Side-chain replacements in a minibinder against a bacterial PIN-like protein

The target, a DUF5615 family PIN-like protein: MKLVVDESVDAGIVRALRLEGHEVLFVDEIAPGSPDVRVLAMAADHAAPLVTADKDFGELVFRQGKAHFGVLLLRLYGLREAEKAELVVSAMRSHGAEFPGAFSVLTPETLRIRPITTA

The starting minibinder: MEDDEGLTEEERERRRRVNGAVQYFQFDFLVYKVEGMSEEEAVEDMARFFAENLDEEDLRILREEMKKQDEDEKRIFQRVYDRIQELRRQ

Structure prediction before any mutation:
Amino acid sequence: MKLVVDESVDAGIVRALRLEGHEVLFVDEIAPGSPDVRVLAMAADHAAPLVTADKDFGELVFRQGKAHFGVLLLRLYGLREAEKAELVVSAMRSHGAEFPGAFSVLTPETLRIRPITTA
Amino acid sequence: MEDDEGLTEEERERRRRVNGAVQYFQFDFLVYKVEGMSEEEAVEDMARFFAENLDEEDLRILREEMKKQDEDEKRIFQRVYDRIQELRRQ
């Protein structure tokens, strides 16, 4: 599936996602140093979920005030890059179709998925 | 053809702000659950954010929208709302 991945995500995860056949727009390759507001807008422009390890996207979600195509937050601190990649690829295989239009958080132990509701 | 309900521009902007507030709450609620953040810390953080960014009419509408959420979300939002009112009195 198409994904926008910000600079906070390890390059090894991006490589693994591409090997699985996902179309990854990696911000570090396209627009390095982009402010977070631009990254979230890029995900919206591509109708694609944003994958990030940066929990501070909440304020930007508020400022945009629109329906989003989803945010997958990675909280995998402390794992080796290969272990992170395995978890992310596994989550995509098992639940990838659920990430569009949802807020999701992946930890080593859990995946929580909350469909976005708007008025 | 009219948009959703024929809203004025001001009403549309308010609706966007309230929609953003609902989404902000949903996101922060998930983060606090996985980060080991105390409920007290989450409530304070969200209350300060909403107090700075929403007016009283926004809050009134947000309260109505939060009635549609699950029971845990409604309980936490009630604590957030109460804290916003405390901050505004001080």

The site combines a target helix bearing F57, G58, E59 and F62 with strands bearing F103, V105 and R114. The binder lays its first helix across both, while F49 and L54 add support at the target's F62. Every structure and outcome here is computed, and none has been checked by experiment. Each mutant is compared with the parent sequence, the best design up to that point.

Replacing Q with N at position 23 and F with E at position 27 is predicted to be strongly deleterious. In the parent, Q23 hydrogen bonds to the backbone of target K66, and F27 lies against the target's F57, G58 and F103. The mutant has no reliable pose. A shorter amide may miss the backbone, and a carboxylate is costly to bury in a nonpolar patch, so either could be responsible.

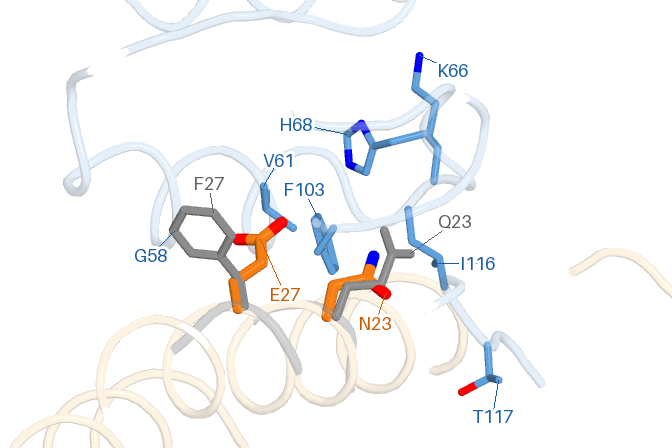
Q23N and F27E overlaid on the parent's pose near target G58, K66 and F103, with old side chains gray, new ones orange and target residues blue. The close-ups each come from a single predicted structure, whose polar contacts are dashed; the text follows the consensus of the predictions, so the two can differ.

The mutant with R to K at position 16 and F to Y at position 27 ranks higher. Y27 keeps the contacts of phenylalanine and also reaches target K55, hydrogen bonding to its backbone. K16, like the arginine before it, only grazes the target, and binder L30 gains contact with target R112. The added hydrogen bond is a plausible source of the gain, though it is not tested alone. Both replacements enter the parent sequence.

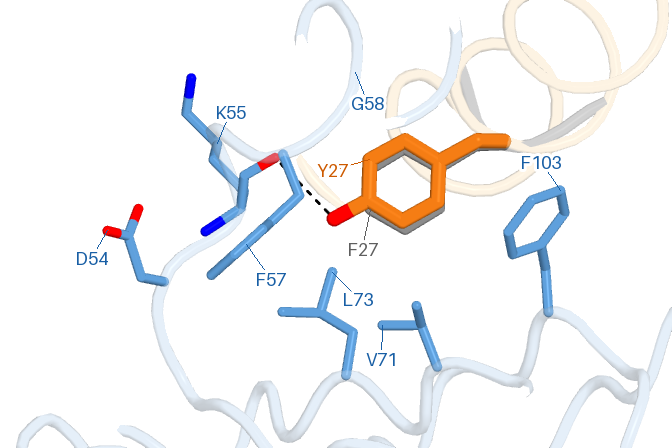
F27Y among target K55, F57, G58 and F103.

With Y to F at position 27 and K to M at position 33, the design scores far below the parent. No dependable pose emerges. Phenylalanine lacks the hydroxyl for a bond to target K55, yet the starting design docked without it, and K33 merely brushed target R112. The contacts do not explain so large a drop.

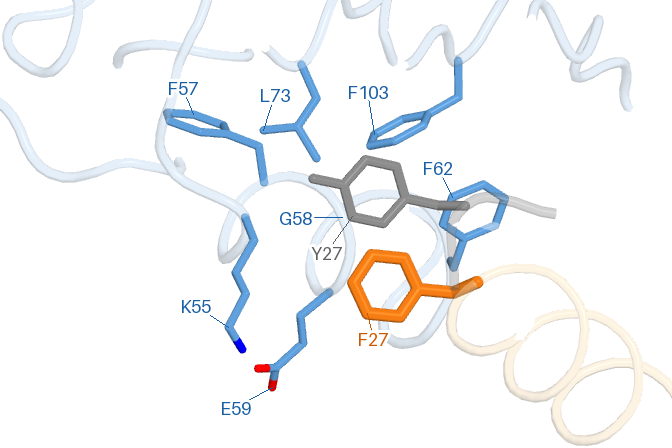
Y27F beside target K55, F57, G58 and F103.

Combining D to N at position 3, Q to L at position 23 and Y to F at position 27 is predicted to stabilize the complex. Residue 3 has no lasting contact in either form. F27 gives up target K55 but still covers F57, G58 and F103. L23 trades a backbone hydrogen bond for packing against target V61, G65, K66, F103 and T118, which suggests that this partly nonpolar surface suits leucine. Binder K16 also settles against target Q64, while N19 loses its bond to target A119. All three replacements are carried forward, and the hydroxyl at position 27 is evidently dispensable here.

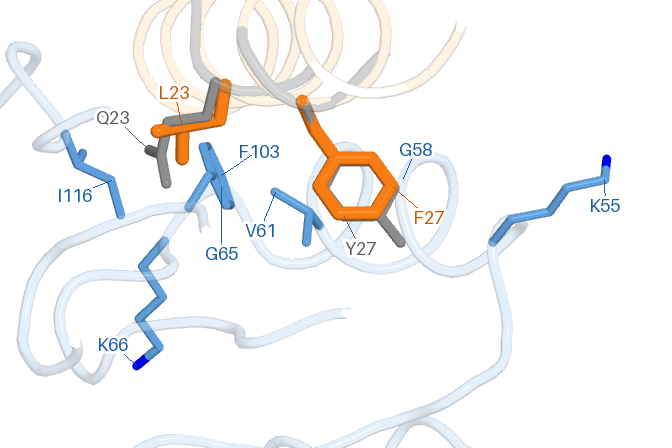
Q23L and Y27F with target G58, V61, G65, K66 and F103.

A mutant carrying L to F at position 30 and L to G at position 54 ranks much lower. L30 normally rests on the target strands at F103, S104, V105, R112 and R114, and L54 helps cover target F62. The model cannot place this mutant with confidence. The ring may fit the strands less well, and glycine removes a nonpolar support while loosening its loop.

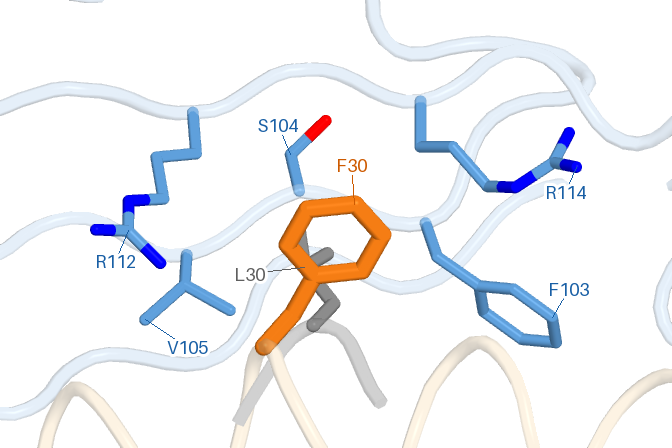
L30F overlaid on the parent's pose near target F103, V105 and R114.

Together, Q to M at position 26, K to P at position 33 and I to T at position 84 are predicted to be deleterious. M26 lies against target F103, R114 and I116 but cannot keep glutamine's hydrogen bond to T117. Binder Y24 also loses target E59. Positions 33 and 84 contribute little direct contact before or after, but both are helical, and proline in particular could disturb the fold.

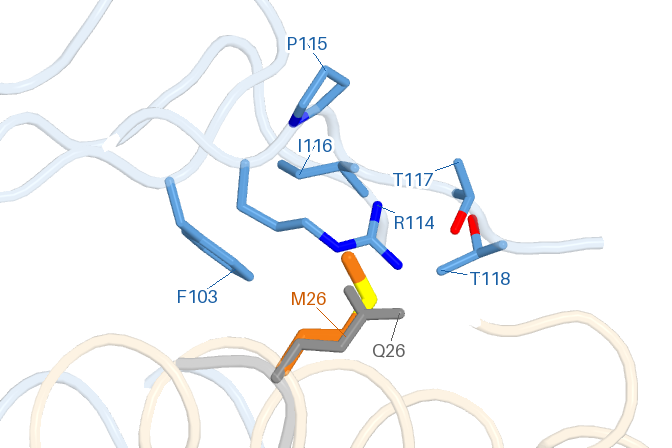
Q26M near target F103, R114, I116 and T117.

Changing A to M at position 21, L to K at position 30 and F to M at position 49 is expected to give a far weaker binder. Its placement is uncertain. A21 and F49 both meet target F62 in the parent, so their replacements remodel the same patch. Lysine at position 30 would bring a positive charge to nonpolar residues flanked by target R112 and R114, a likely mismatch.

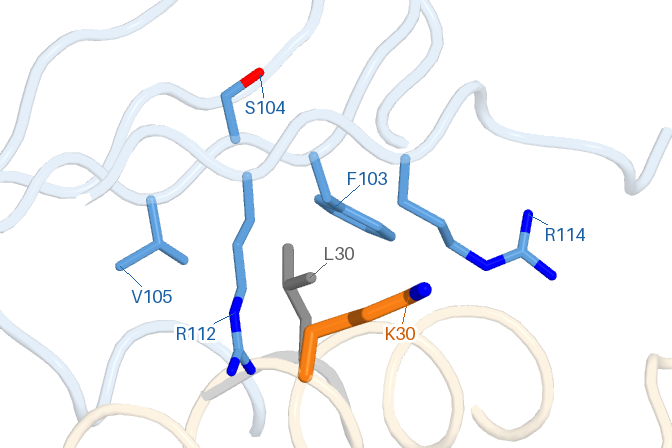
L30K overlaid on the parent's pose near target V105, R112 and R114.

The pair V to A at position 34 and R to L at position 88 is predicted to be neutral. Alanine keeps valine's contact with target V105 but no longer reaches T107, and residue 88 stays clear of the target. Binder K33 gains target R112, while F27, V31 and E35 lose packing on target F57, L73 and K55, respectively. A smaller side chain thus seems tolerable at position 34. The parent sequence is retained.

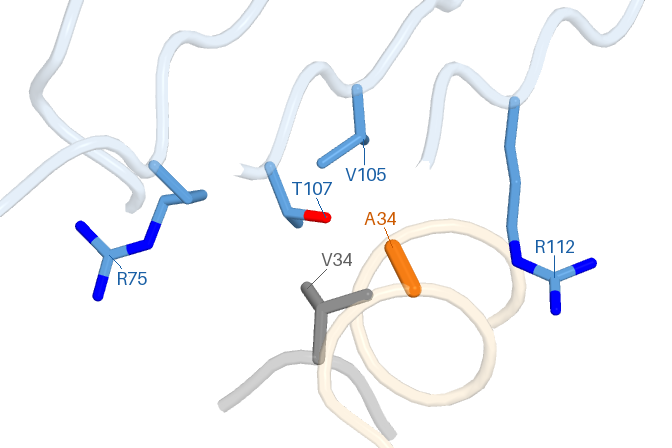
V34A near target V105 and T107.

Replacing F with L at position 27 and E with A at position 35 is predicted to destabilize the complex severely. No convincing pose remains. Leucine is nonpolar but lacks the flat face that F27 presents to target F57, G58 and F103. Alanine cannot form the salt bridge that E35 makes with target R75. Either loss could matter.

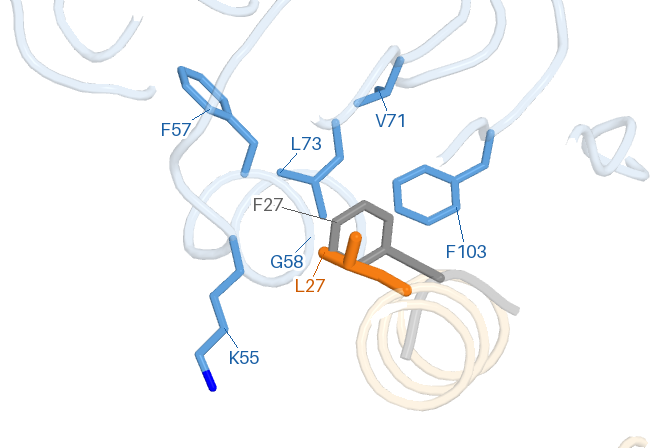
F27L among target F57, G58 and F103.

The mutant with Q to R at position 26 and E to Q at position 73 scores far below the parent. R26 touches target F103 and I116 but lacks the hydrogen bond to T117, and binder Q69 loses its bond to T117 as well. Q73 only skims target R114, where glutamate formed a salt bridge. Adding a positive charge and removing a negative one near this arginine probably weakens the polar network.

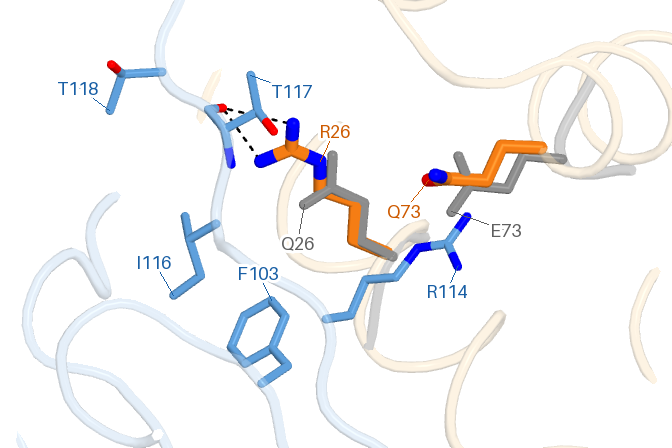
Q26R and E73Q near target F103, R114 and T117.

Introducing G to R at position 20, Y to D at position 24 and V to I at position 34 ranks much lower. The docking is unreliable. G20 sits close to target V61, F62 and G65, where arginine may lack room. Aspartate removes the ring that covers target G58, E59 and F62 and would put like charges together at E59. Isoleucine is the mildest change chemically, but its share is unknown.

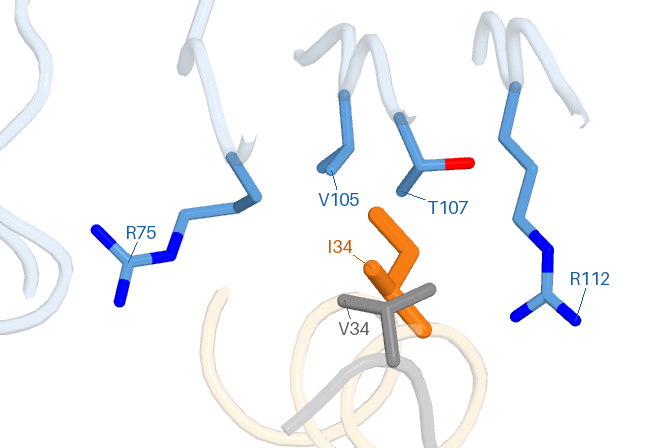
V34I overlaid on the parent's pose near target V105 and T107.

A to Q at position 21 with E to R at position 73 is predicted to be strongly deleterious. The mutant finds no well-defined pose. Glutamine may crowd target F62, which alanine meets at short range, and arginine would turn the attraction to target R114 into repulsion.

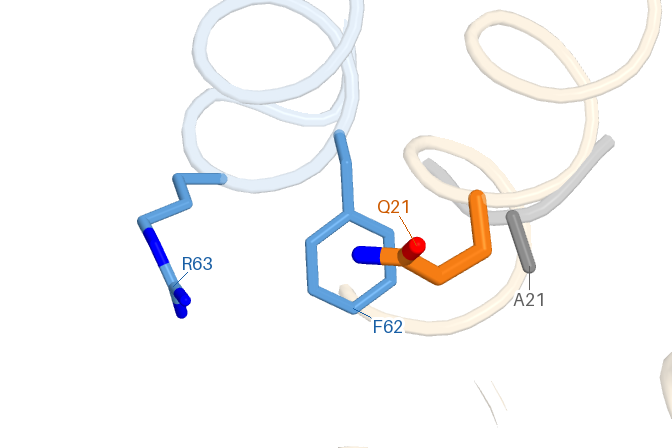
A21Q overlaid on the parent's pose beside target F62 and R63.

The mutant bearing N to S at position 19 and V to R at position 34 is expected to be a much weaker binder. Its pose, too, is unresolved. N19 has only glancing contact with target G65 and A119, so suspicion falls more on position 34. There a long, positive side chain replaces a compact one on target V105 and T107, close to R75 and R112.

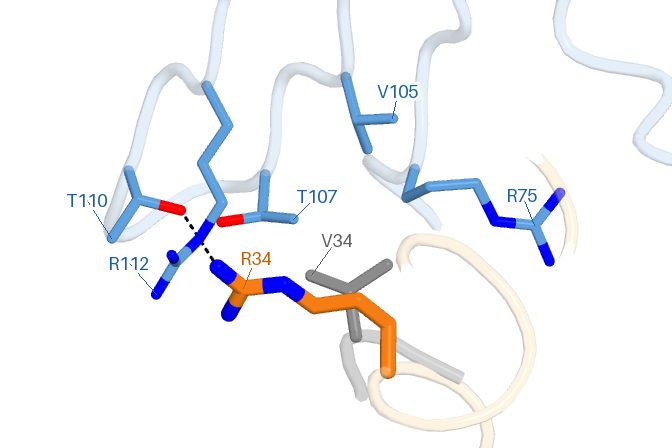
V34R near target R75, V105, T107 and R112.

Combining K to P at position 16, L to N at position 23 and F to W at position 27 is predicted to destabilize the complex greatly. P16 loses target Q64 and may strain the helix. N23 hydrogen bonds to the backbone of target G65 but keeps only F103 of leucine's packing partners. W27 leaves target F57 and G58 for V71 and L73, while still touching F103. The new contacts apparently fail to make up for the old.

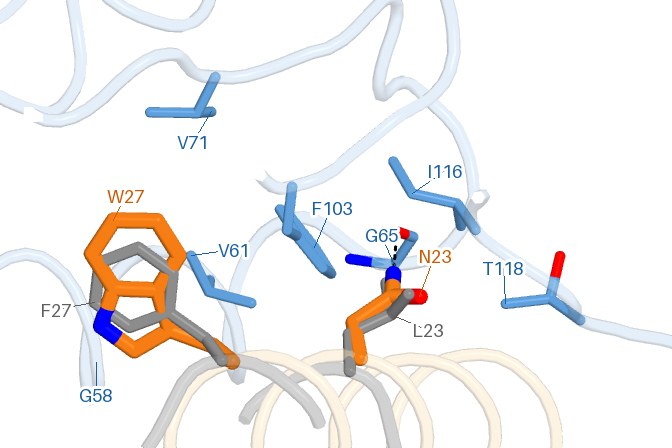
L23N and F27W among target G58, G65, V71 and F103.

With Y to L at position 24 and F to M at position 27, the design ranks lower. L24 keeps target G58 and F62 but loses E59. M27 keeps G58 and F103 and exchanges F57 for V61. Binder V31 and E35 also lose packing on target L73 and K55. Aliphatic side chains can therefore hold a pose, but rings probably cover this surface better, since target G58 has no side chain and leaves flat backbone exposed.

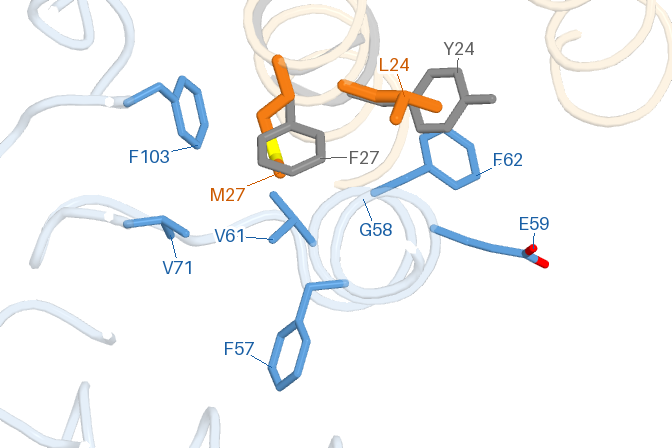
Y24L and F27M near target F57, G58, E59 and F62.

Replacing V with F at position 34, E with K at position 35 and E with A at position 73 scores far below the parent. No trustworthy pose is found. The parent's salt bridges to target R75 and R114 both become impossible, and K35 would face the positive K55 and R75. Phenylalanine may also be too bulky for valine's place on target V105 and T107.

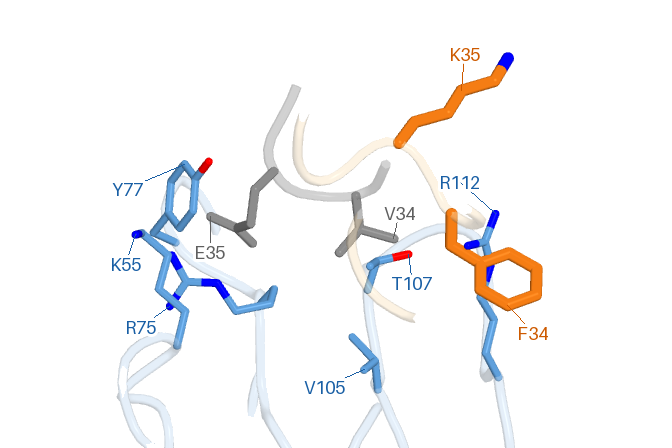
V34F and E35K overlaid on the parent's pose near target K55, R75 and V105.

L to F at position 30 with E to R at position 35 is predicted to be strongly deleterious. F30 keeps all of leucine's partners, adds target I113 and makes a backbone hydrogen bond to R112. However, R35 loses the salt bridge to target R75, and binder L23, V31 and V34 lose target F103, L73 and T107, respectively. The charge reversal, a helix nudged aside by the ring, or both may outweigh the local gain.

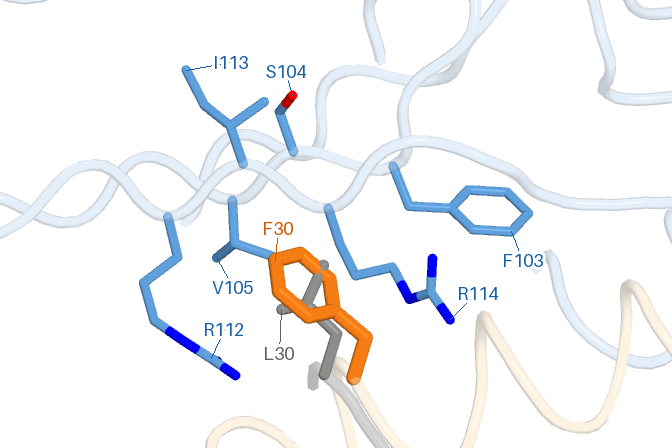
L30F against target F103, V105, R112, I113 and R114.

The best design overall carries D to N at position 3, R to K at position 16 and Q to L at position 23. It ranks far above the start, and its interface is predicted with confidence.

Its sequence is: MENDEGLTEEERERRKRVNGAVLYFQFDFLVYKVEGMSEEEAVEDMARFFAENLDEEDLRILREEMKKQDEDEKRIFQRVYDRIQELRRQ

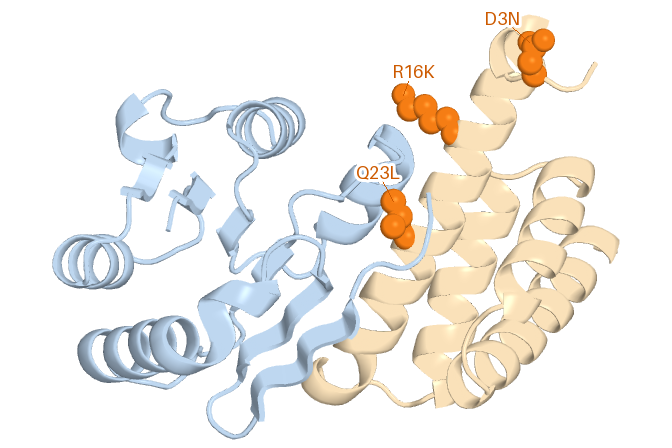
The final complex, with the target pale blue, the binder pale orange and side chains that differ from the start as orange spheres.

For this target, the predictions favor a nonpolar helix face bordered by polar anchors, although the grouped replacements make each individual preference an inference. The center calls for leucine at position 23 and rings at positions 24 and 27, covering the target's helix and F103. Phenylalanine and tyrosine both serve at position 27. Leucine at position 30 and a small residue at position 34, valine or alanine, suit the strands. Binder A21, F49 and L54 surround target F62. At the border, the favored arrangement has glutamates at positions 35 and 73 facing target R75 and R114, and glutamines at positions 26 and 69 bonding to target T117.

The predictions disfavor charges in the nonpolar center, positive residues near the target's arginines, and loss of either salt bridge. They also argue for caution with prolines in the contact helix and with larger side chains at positions 20, 21, 30 and 34, since a replacement that gains contacts locally may cost others along the helix.